# Swap by swap: an antibody Fv against a bacterial acyl carrier protein

Target, bacterial acyl carrier protein: MKDIIKQTYMEVLEQTGAELLVPDLENDVILLESGLDSLGFAILVATLDEKLGFDPFTMMDRPFYPSTFGEFVDIYEKMNPNK

Starting Fv, with heavy chain (HC) and light chain (LC) each numbered sequentially: VH: EVQLVESGGGLVQPGGSLRLSCAASGFNLGFRVMNWVRQAPGKGLEWVGEITSVLGLITTHYAESVKGRFTISRDDSKNSLYLQMNSLKTEDTAVYYCARLLPRLSGGQINFLGFDPWGQGTTVTVSS VL: DIVMTQTPLSLSVTPGQPASISCKSSQSFRNKYGSNDVNWVLQKPGQSPQRLIYENSKRSSGVPDRFSGSGSGTDFTLKISRVEAEDVGVYYCMQRNEVSTFGQGTKLEIK

Here is the predicted structure of the unmutated complex.
Amino acid sequence: MKDIIKQTYMEVLEQTGAELLVPDLENDVILLESGLDSLGFAILVATLDEKLGFDPFTMMDRPFYPSTFGEFVDIYEKMNPNK
Amino acid sequence: EVQLVESGGGLVQPGGSLRLSCAASGFNLGFRVMNWVRQAPGKGLEWVGEITSVLGLITTHYAESVKGRFTISRDDSKNSLYLQMNSLKTEDTAVYYCARLLPRLSGGQINFLGFDPWGQGTTVTVSS
Amino acid sequence: DIVMTQTPLSLSVTPGQPASISCKSSQSFRNKYGSNDVNWVLQKPGQSPQRLIYENSKRSSGVPDRFSGSGSGTDFTLKISRVEAEDVGVYYCMQRNEVSTFGQGTKLEIK
């Protein structure tokens, strides 16, 4: 799960002309300080929906907005219907 | 099923204000690009504005015809989008739709996959 | 802003015959992301708009294969190979670069 999310993140960065603002996407990295802007994250979530076949933010009863990369990955792992 | 339902339309005098609501179901507004589109009687579709609200970072864009008078906002706890319309003019008379814009990385490039879904619309009439 | 110009603005078609709608942009719409997509929207009488075609040529779910989209640069086309009575409505092309813009619409009627 983490590897596909990280790879997709880097693809979106490249195609949007943004740069990674941290050495690597570690679990403690703050998402809003990592490189993507708000539209970049919208593209990321939509692209992961296509790749993974689910959108965890559609499946949640209450909104939860991760602060860190680790929290973002954990939502996908927790909500994965295929595990 | 993914749905959008608008409400809050009505009759208002020129110079008045009105607030439209759009309730989303089957998806969260988080990480999504949301839009308002209007259609005057007997006319075509006109884009009004968009909001991207991701991780508390808000970005909005508006059509020139409504800039400074209309404000798009959202309430995550209600999974709802709003259009605050101030200083209304007779030319603002229209059916107002909310719609989701789908941006995506596809075929090695960033694409915009149009609006899906659309709501049913709510009617605003600005008349003396 | 990018202007989307549709022709014709009105079509009257005998059932079973083909139809073609042209959409031209005022310039090649390019942004920092390199997107050059046209989307087609259908509004049937008394209904909300619905997405018909996206990414120039891809059909939305449930759209019959008699609908096809094509084009590049500034010139885009929607074709219906065999018009049916359920196809009546107004067809809009649209694009999003920094802002979204629609064509004027093409009204399709059965003759």
């Amino acid at each position: 799960m983490k590897d596909i999310i990280k790879q997709t993140y880097m693809e979106v960065l490249e195609q949007t002309g943004a740069e990674l603002l941290v050495p690597d996407l570690e679990n403690d990295v703050i998402l809003l300080e990592s490189g993507l802007d708000s539209l970049g994250f919208a593209i990321l979530v939509a692209t992961l929906d296509e790749k993974l076949g689910f959108d965890p933010f559609t499946m949640m009863d209450r909104p939860f907005y991760p602060s860190t990369f680790g929290e973002f990955v954990d939502i996908y792992e927790k909500m994965n219907p295929n595990k | 099923e993914v749905q959008l339902v608008e409400s809050g339309g009505g009759l208002v005098q020129p110079g008045g204000s009105l607030r439209l609501s759009c309730a989303a179901s089957g998806f969260n507004l988080g990480f999504r690009v949301m839009n308002w589109v209007r259609q005057a009687p007997g006319k075509g579709l006109e884009w009004v504005g968009e909001i991207t609200s991701v991780l508390g970072l808000i970005t909005t864009h508006y059509a020139e015809s409504v800039k400074g008078r209309f404000t798009i906002s959202r309430d995550d706890s209600k999974n709802s989008l709003y259009l605050q319309m101030n200083s209304l003019k007779t030319e603002d008379t229209a059916v107002y739709y909310c719609a989701r814009l789908l941006p995506r990385l596809s075929g090695g490039q960033i694409n915009f996959l149009g609006f899906d879904p659309w709501g049913q619309g709510t009617t605003v009439t600005v008349s003396s | 802003d990018i202007v989307m110009t549709q022709t014709p603005l009105s079509l009257s078609v005998t059932p079973g015959q083909p139809a073609s709608i042209s959409c031209k942009s005022s310039q090649s719409f390019r942004n920092k992301y390199g997107s050059n997509d046209v989307n087609w929207v259908l509004q049937k009488p008394g209904q909300s708009p619905q997405r018909l075609i996206y990414e120039n040529s891809k059909r939305s779910s449930g759209v019959p294969d008699r609908f096809s989209g094509s084009g590049s640069g500034t010139d885009f086309t929607l074709k219906i190979s065999r018009v049916e009575a359920e196809d009546v409505g107004v067809y809009y092309c649209m694009q999003r670069n920094e802002v979204s813009t629609f064509g004027q619409g093409t009204k399709l009627e059965i003759k």

All structures and binding outcomes here were computed, and none was measured in the lab.

## Step 1: HC R32->H

The HC R32->H variant was predicted to bind about as well as the starting design. In CDR-H1, arginine had formed a salt bridge with target D55, which the shorter, mostly neutral histidine only grazed. That bridge was apparently dispensable. The template, meaning the best design so far, stayed unchanged.

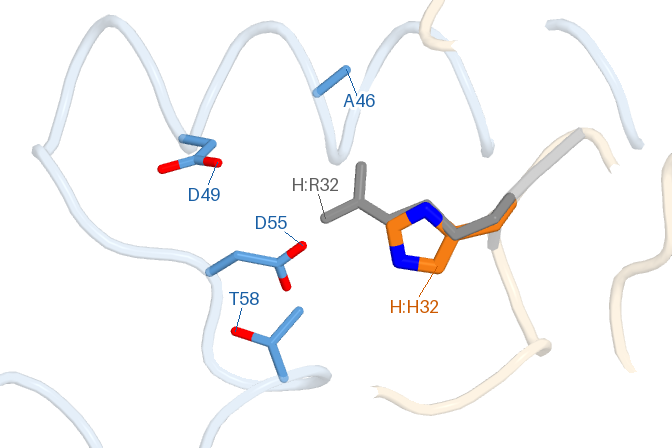
HC R32->H, with the old side chain gray, the new one orange, and target A46, D49, D55 and T58 blue. Throughout, dashed lines are the polar contacts of just the one model drawn; the description keeps to bonds found in a majority of the models.

## Step 2: HC G30->N and HC R104->L

With HC G30->N and HC R104->L, predicted affinity increased, and both entered the template. The CDR-H1 asparagine lay against target Y65, where glycine had lacked a steady partner. In CDR-H3, leucine kept arginine's contact with target A46 but gave up T47 and the E50 salt bridge. Either swap could have supplied the gain.

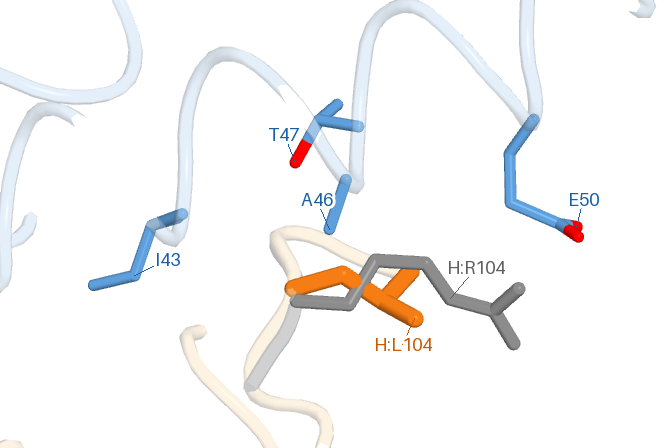
HC R104->L beside target I43, A46, T47 and E50.

## Step 3: HC L105->N

The computed outcome for HC L105->N, compared with the template, was a loss. This CDR-H3 leucine had rested against target E11, Q15 and T47. Asparagine held on to T47, backbone hydrogen bond included, but lost the other two, suggesting that leucine's nonpolar bulk mattered on this helical surface.

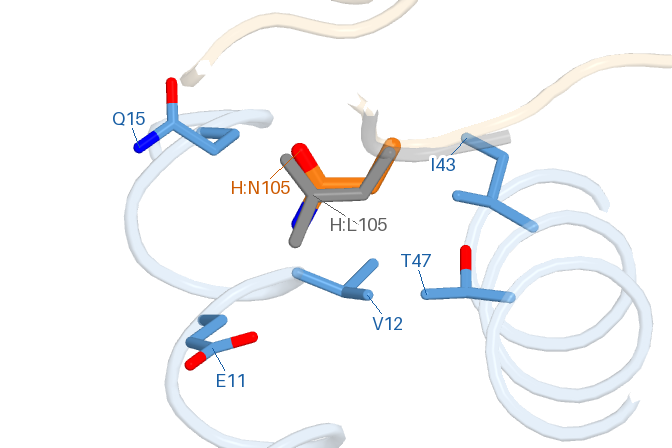
HC L105->N with target E11, V12, Q15, I43 and T47.

## Step 4: HC T52->D

HC T52->D seemed to hurt modelled binding. Threonine in CDR-H2 had sat against target S38, whereas aspartate only brushed S38 and L39. A charge next to a leucine, with no partner to make up for lost water, was probably a poor match.

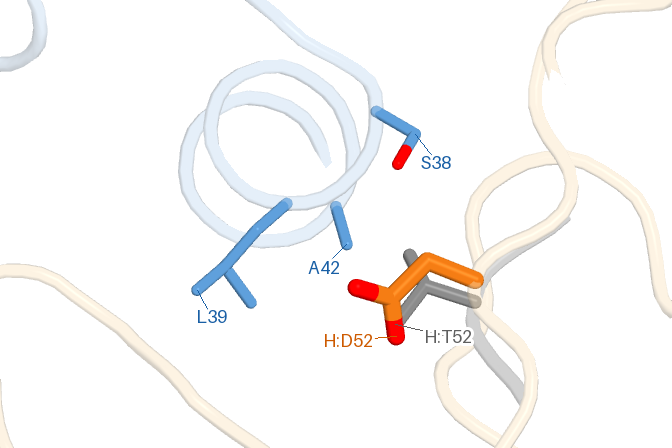
HC T52->D near target S38, L39 and A42.

## Step 5: HC N28->T

The sequence containing HC N28->T was predicted to bind more tightly and became the template. Asparagine in CDR-H1 had contacted target F57. Threonine kept that, added T58 and made a backbone hydrogen bond to it. Its branched side chain may have steadied the loop against this stretch of the target.

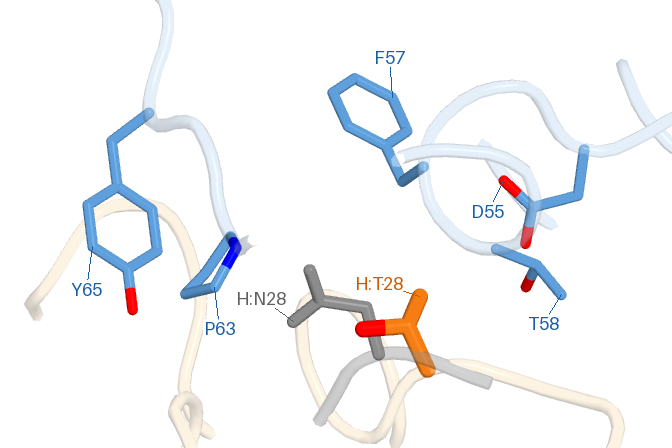
HC N28->T with target D55, F57, T58, P63 and Y65.

## Step 6: HC F27->L and HC L102->D

Against the template, HC F27->L with HC L102->D likely lost on predicted binding. HC position 27, in CDR-H1, skimmed target T58 with either side chain. In CDR-H3, aspartate lost leucine's light touch on target A46. HC T28 also lost its backbone hydrogen bond, though other CDR-H3 residues picked up target A42 and V12. This step alone could not separate the swaps.

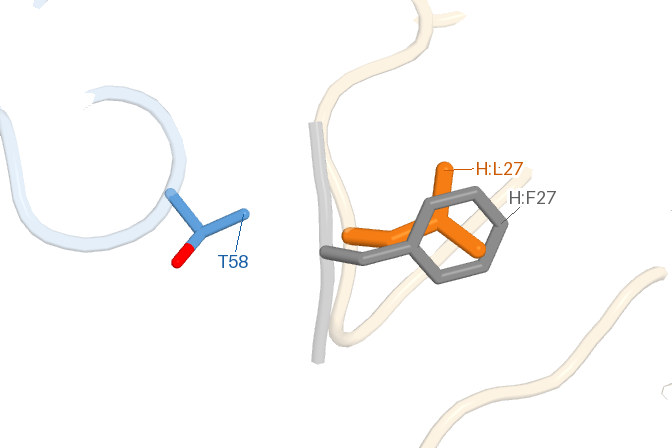
HC F27->L next to target T58.

## Step 7: HC L104->V

The HC L104->V variant bound worse in the prediction. In the current template, leucine contacted target A46 and E50, and so did valine. Elsewhere, HC T28 lost its backbone hydrogen bond and HC L57 left target L32. Shorter valine may have fitted the helix less snugly, but the local contacts did not explain the drop.

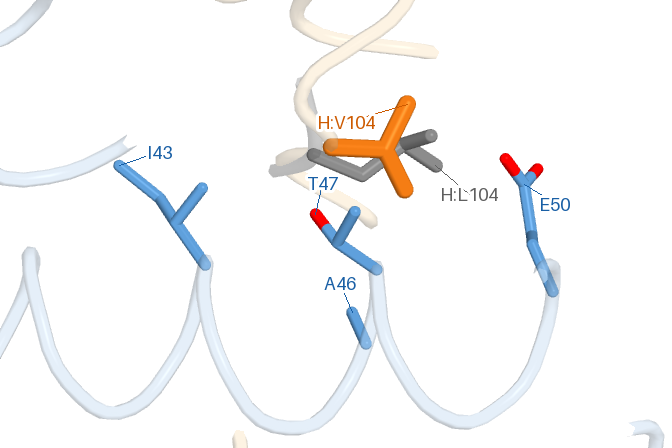
HC L104->V beside target I43, A46, T47 and E50.

## Step 8: HC P103->Q and HC F112->P

As a result of HC P103->Q and HC F112->P, both in CDR-H3, computed affinity decreased. HC P103 had pressed against target L39 and I43, while glutamine only skimmed those and A46. Proline at HC position 112 lost the phenylalanine's contact with target L39. Thinner cover over this hydrophobic patch was a plausible cause, with neither swap singled out.

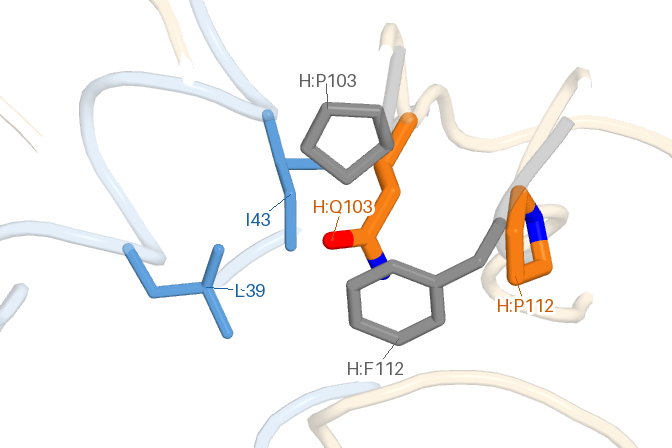
HC P103->Q and HC F112->P with target L39 and I43.

## Step 9: HC F27->L

The predicted outcome for HC F27->L alone was a wash, so the template kept phenylalanine. The faint contact with target T58 disappeared, and HC T28 lost its F57 contact and backbone hydrogen bond at no evident cost. That pointed to HC L102->D as the likely problem in step 6, perhaps because it put a charge in a nonpolar spot.

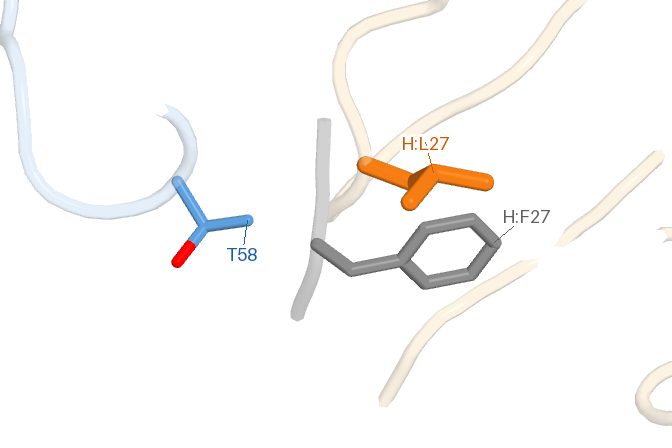
HC F27->L and target T58.

## Step 10: HC L104->Y

HC L104->Y appeared to hurt predicted binding. Tyrosine retained target A46 but lost E50, and new contacts from HC L57 to target D37 and S38 did not compensate. With smaller valine and larger tyrosine both behind leucine, this site seemed to prefer a medium aliphatic side chain.

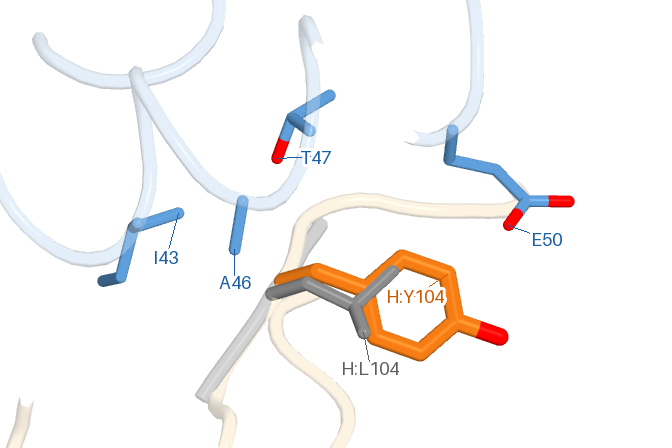
HC L104->Y near target I43, A46, T47 and E50.

## Step 11: HC T52->I

The sequence containing HC T52->I bound more tightly in the model and became the template. Isoleucine kept target S38 and also reached L39. It branches like threonine but is larger and fully nonpolar, which probably suited the neighboring leucine. The same reasoning fitted the earlier loss with aspartate.

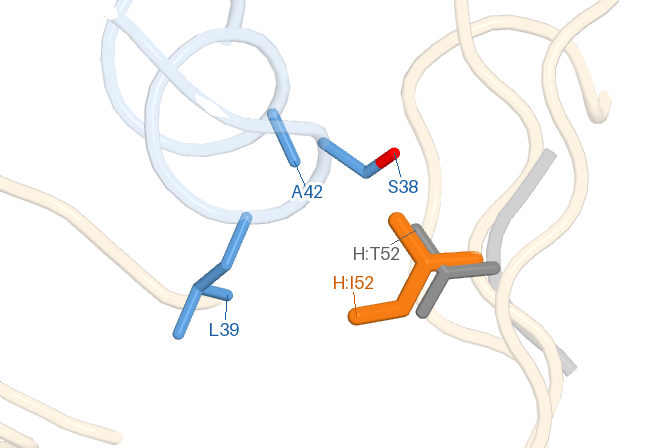
HC T52->I with target S38, L39 and A42.

## Step 12: HC V54->L

Against the template, HC V54->L was expected to lose on binding. Valine in CDR-H2 had contacted target S38 and F41, and leucine kept both while adding L32. The contacts did not account for the loss, though crowding or a change in loop shape was possible.

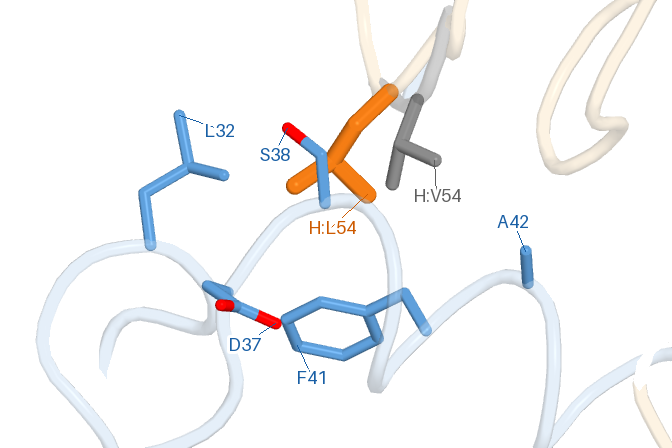
HC V54->L among target L32, D37, S38, F41 and A42.

## Step 13: HC P103->Q

The HC P103->Q variant was predicted to bind better and was carried forward. Glutamine kept target I43 and let go of L39, while nearby HC L105 gained target V12. Removing proline may have let CDR-H3 settle differently. This cast suspicion on HC F112->P in step 8, although the template had since acquired HC I52.

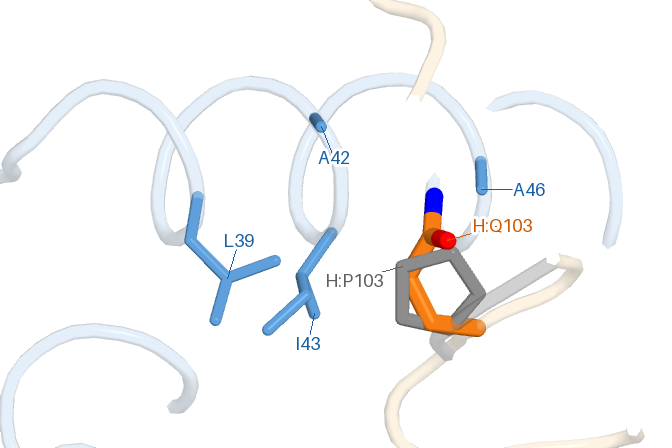
HC P103->Q beside target L39, A42, I43 and A46.

## Step 14: HC L105->Q

With HC L105->Q, modelled affinity decreased. Glutamine preserved target V12, Q15 and the backbone hydrogen bond to T47, but no longer nestled against E11 or T47. HC F112 also came off target L39. As with asparagine, a polar amide seemed unable to replace leucine's hydrophobic surface.

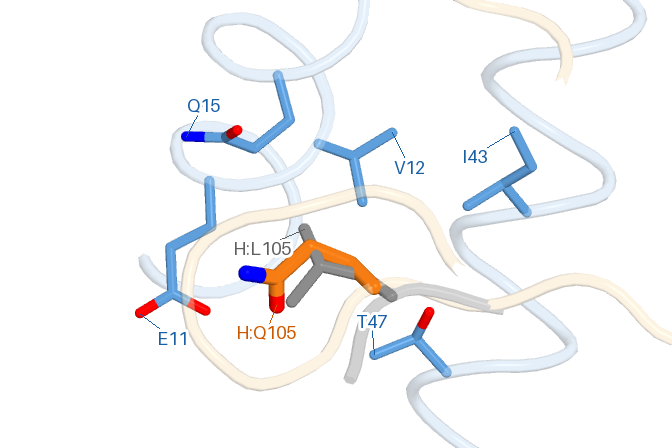
HC L105->Q among target E11, V12, Q15, I43 and T47.

## Step 15: HC I110->V

The computed outcome for HC I110->V was roughly a tie, and the template kept isoleucine. One carbon shorter, valine in CDR-H3 still met target Q15 and I43 but missed T16, while HC L105 lost target V12. Those contacts apparently contributed little here.

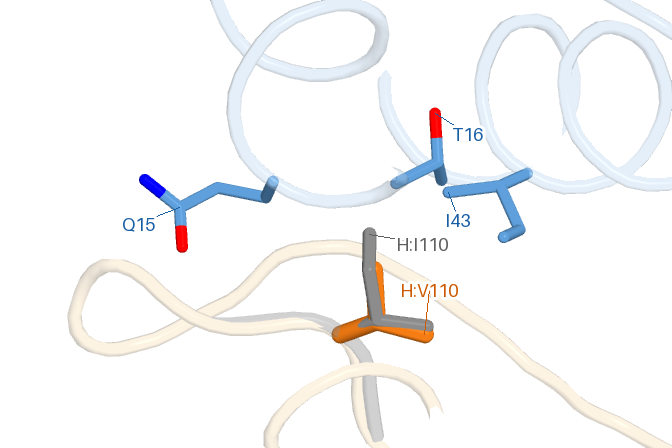
HC I110->V with target Q15, T16 and I43.

## Step 16: HC F27->L and HC L55->F

Together, HC F27->L and HC L55->F seemed to weaken predicted binding. HC position 27 still only grazed target T58, though HC T28 no longer leaned on it. In CDR-H2, phenylalanine met the same target residues as leucine: L31, L32, Y65 and P66. Since HC F27->L had been neutral on an earlier template, the bulkier ring was the likelier cause, although its contacts showed no reason.

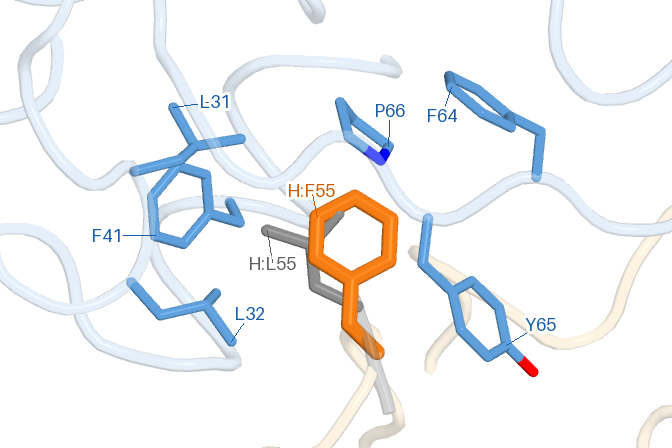
HC L55->F near target L31, L32, F41, F64, Y65 and P66.

## Step 17: LC R96->M

The sequence containing LC R96->M was predicted to bind far more loosely. This CDR-L3 arginine had only brushed target L39, and methionine made no steady contact. However, HC T59 lost its hydrogen bond to target S38, and HC F112 lost target L39. The arginine may have braced the HC loops, since its own contact seemed too slight for so large a drop.

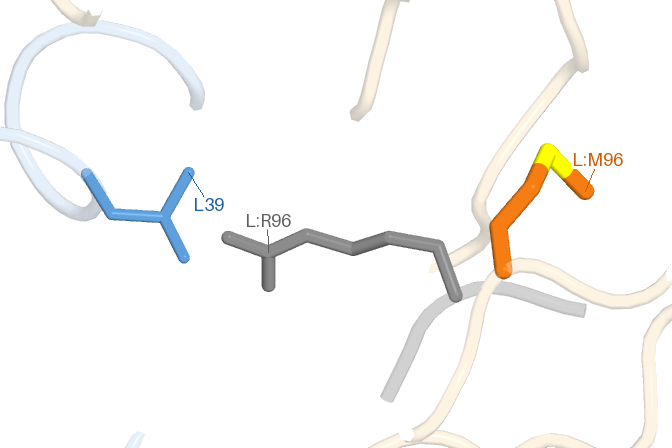
LC R96->M next to target L39.

## The resulting design

The best design was the template from step 13, carrying HC N28->T, G30->N, T52->I, P103->Q and R104->L. It was predicted to bind far better than the start, with a confidently modelled interface.

Final sequence: VH: EVQLVESGGGLVQPGGSLRLSCAASGFTLNFRVMNWVRQAPGKGLEWVGEIISVLGLITTHYAESVKGRFTISRDDSKNSLYLQMNSLKTEDTAVYYCARLLQLLSGGQINFLGFDPWGQGTTVTVSS VL: DIVMTQTPLSLSVTPGQPASISCKSSQSFRNKYGSNDVNWVLQKPGQSPQRLIYENSKRSSGVPDRFSGSGSGTDFTLKISRVEAEDVGVYYCMQRNEVSTFGQGTKLEIK

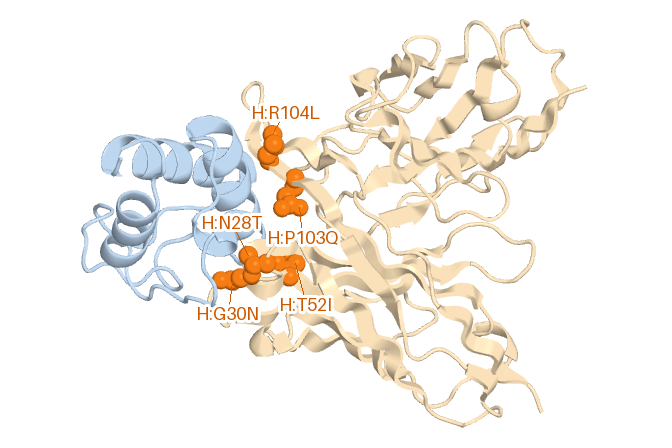
The whole final complex, with the target pale blue, the binder pale orange and side chains that differ from the start as orange spheres.

## What this target wants from a binder

The predictions favored well-sized nonpolar side chains along the target helix from S38 to E50. That meant isoleucine at HC 52 against target S38 and L39, compact valine at HC 54 by target F41, and leucine at HC 104 over target A46. Leucine at HC 105 linked target T47 to E11, V12 and Q15, and phenylalanine at HC 112 probably helped by covering target L39. The polar exception was HC 103, where glutamine beside target I43 outdid proline.

Around that core, the models favored threonine at HC 28 against target F57 and T58, and probably leucine at HC 55 against the target's loops. HC N30 met target Y65, HC F31 lay against target F41, V45, F57 and F72, and HC T59 hydrogen-bonded to target S38, though none was tested alone. HC 27, 32 and 110 tolerated the single swaps tried.

The predictions argued against aspartate at HC 52 and probably HC 102, amides at HC 105, valine or tyrosine at HC 104, and extra bulk at HC 54 and probably HC 55. Most strongly, they favored keeping arginine at LC 96, despite how little of the target it touched.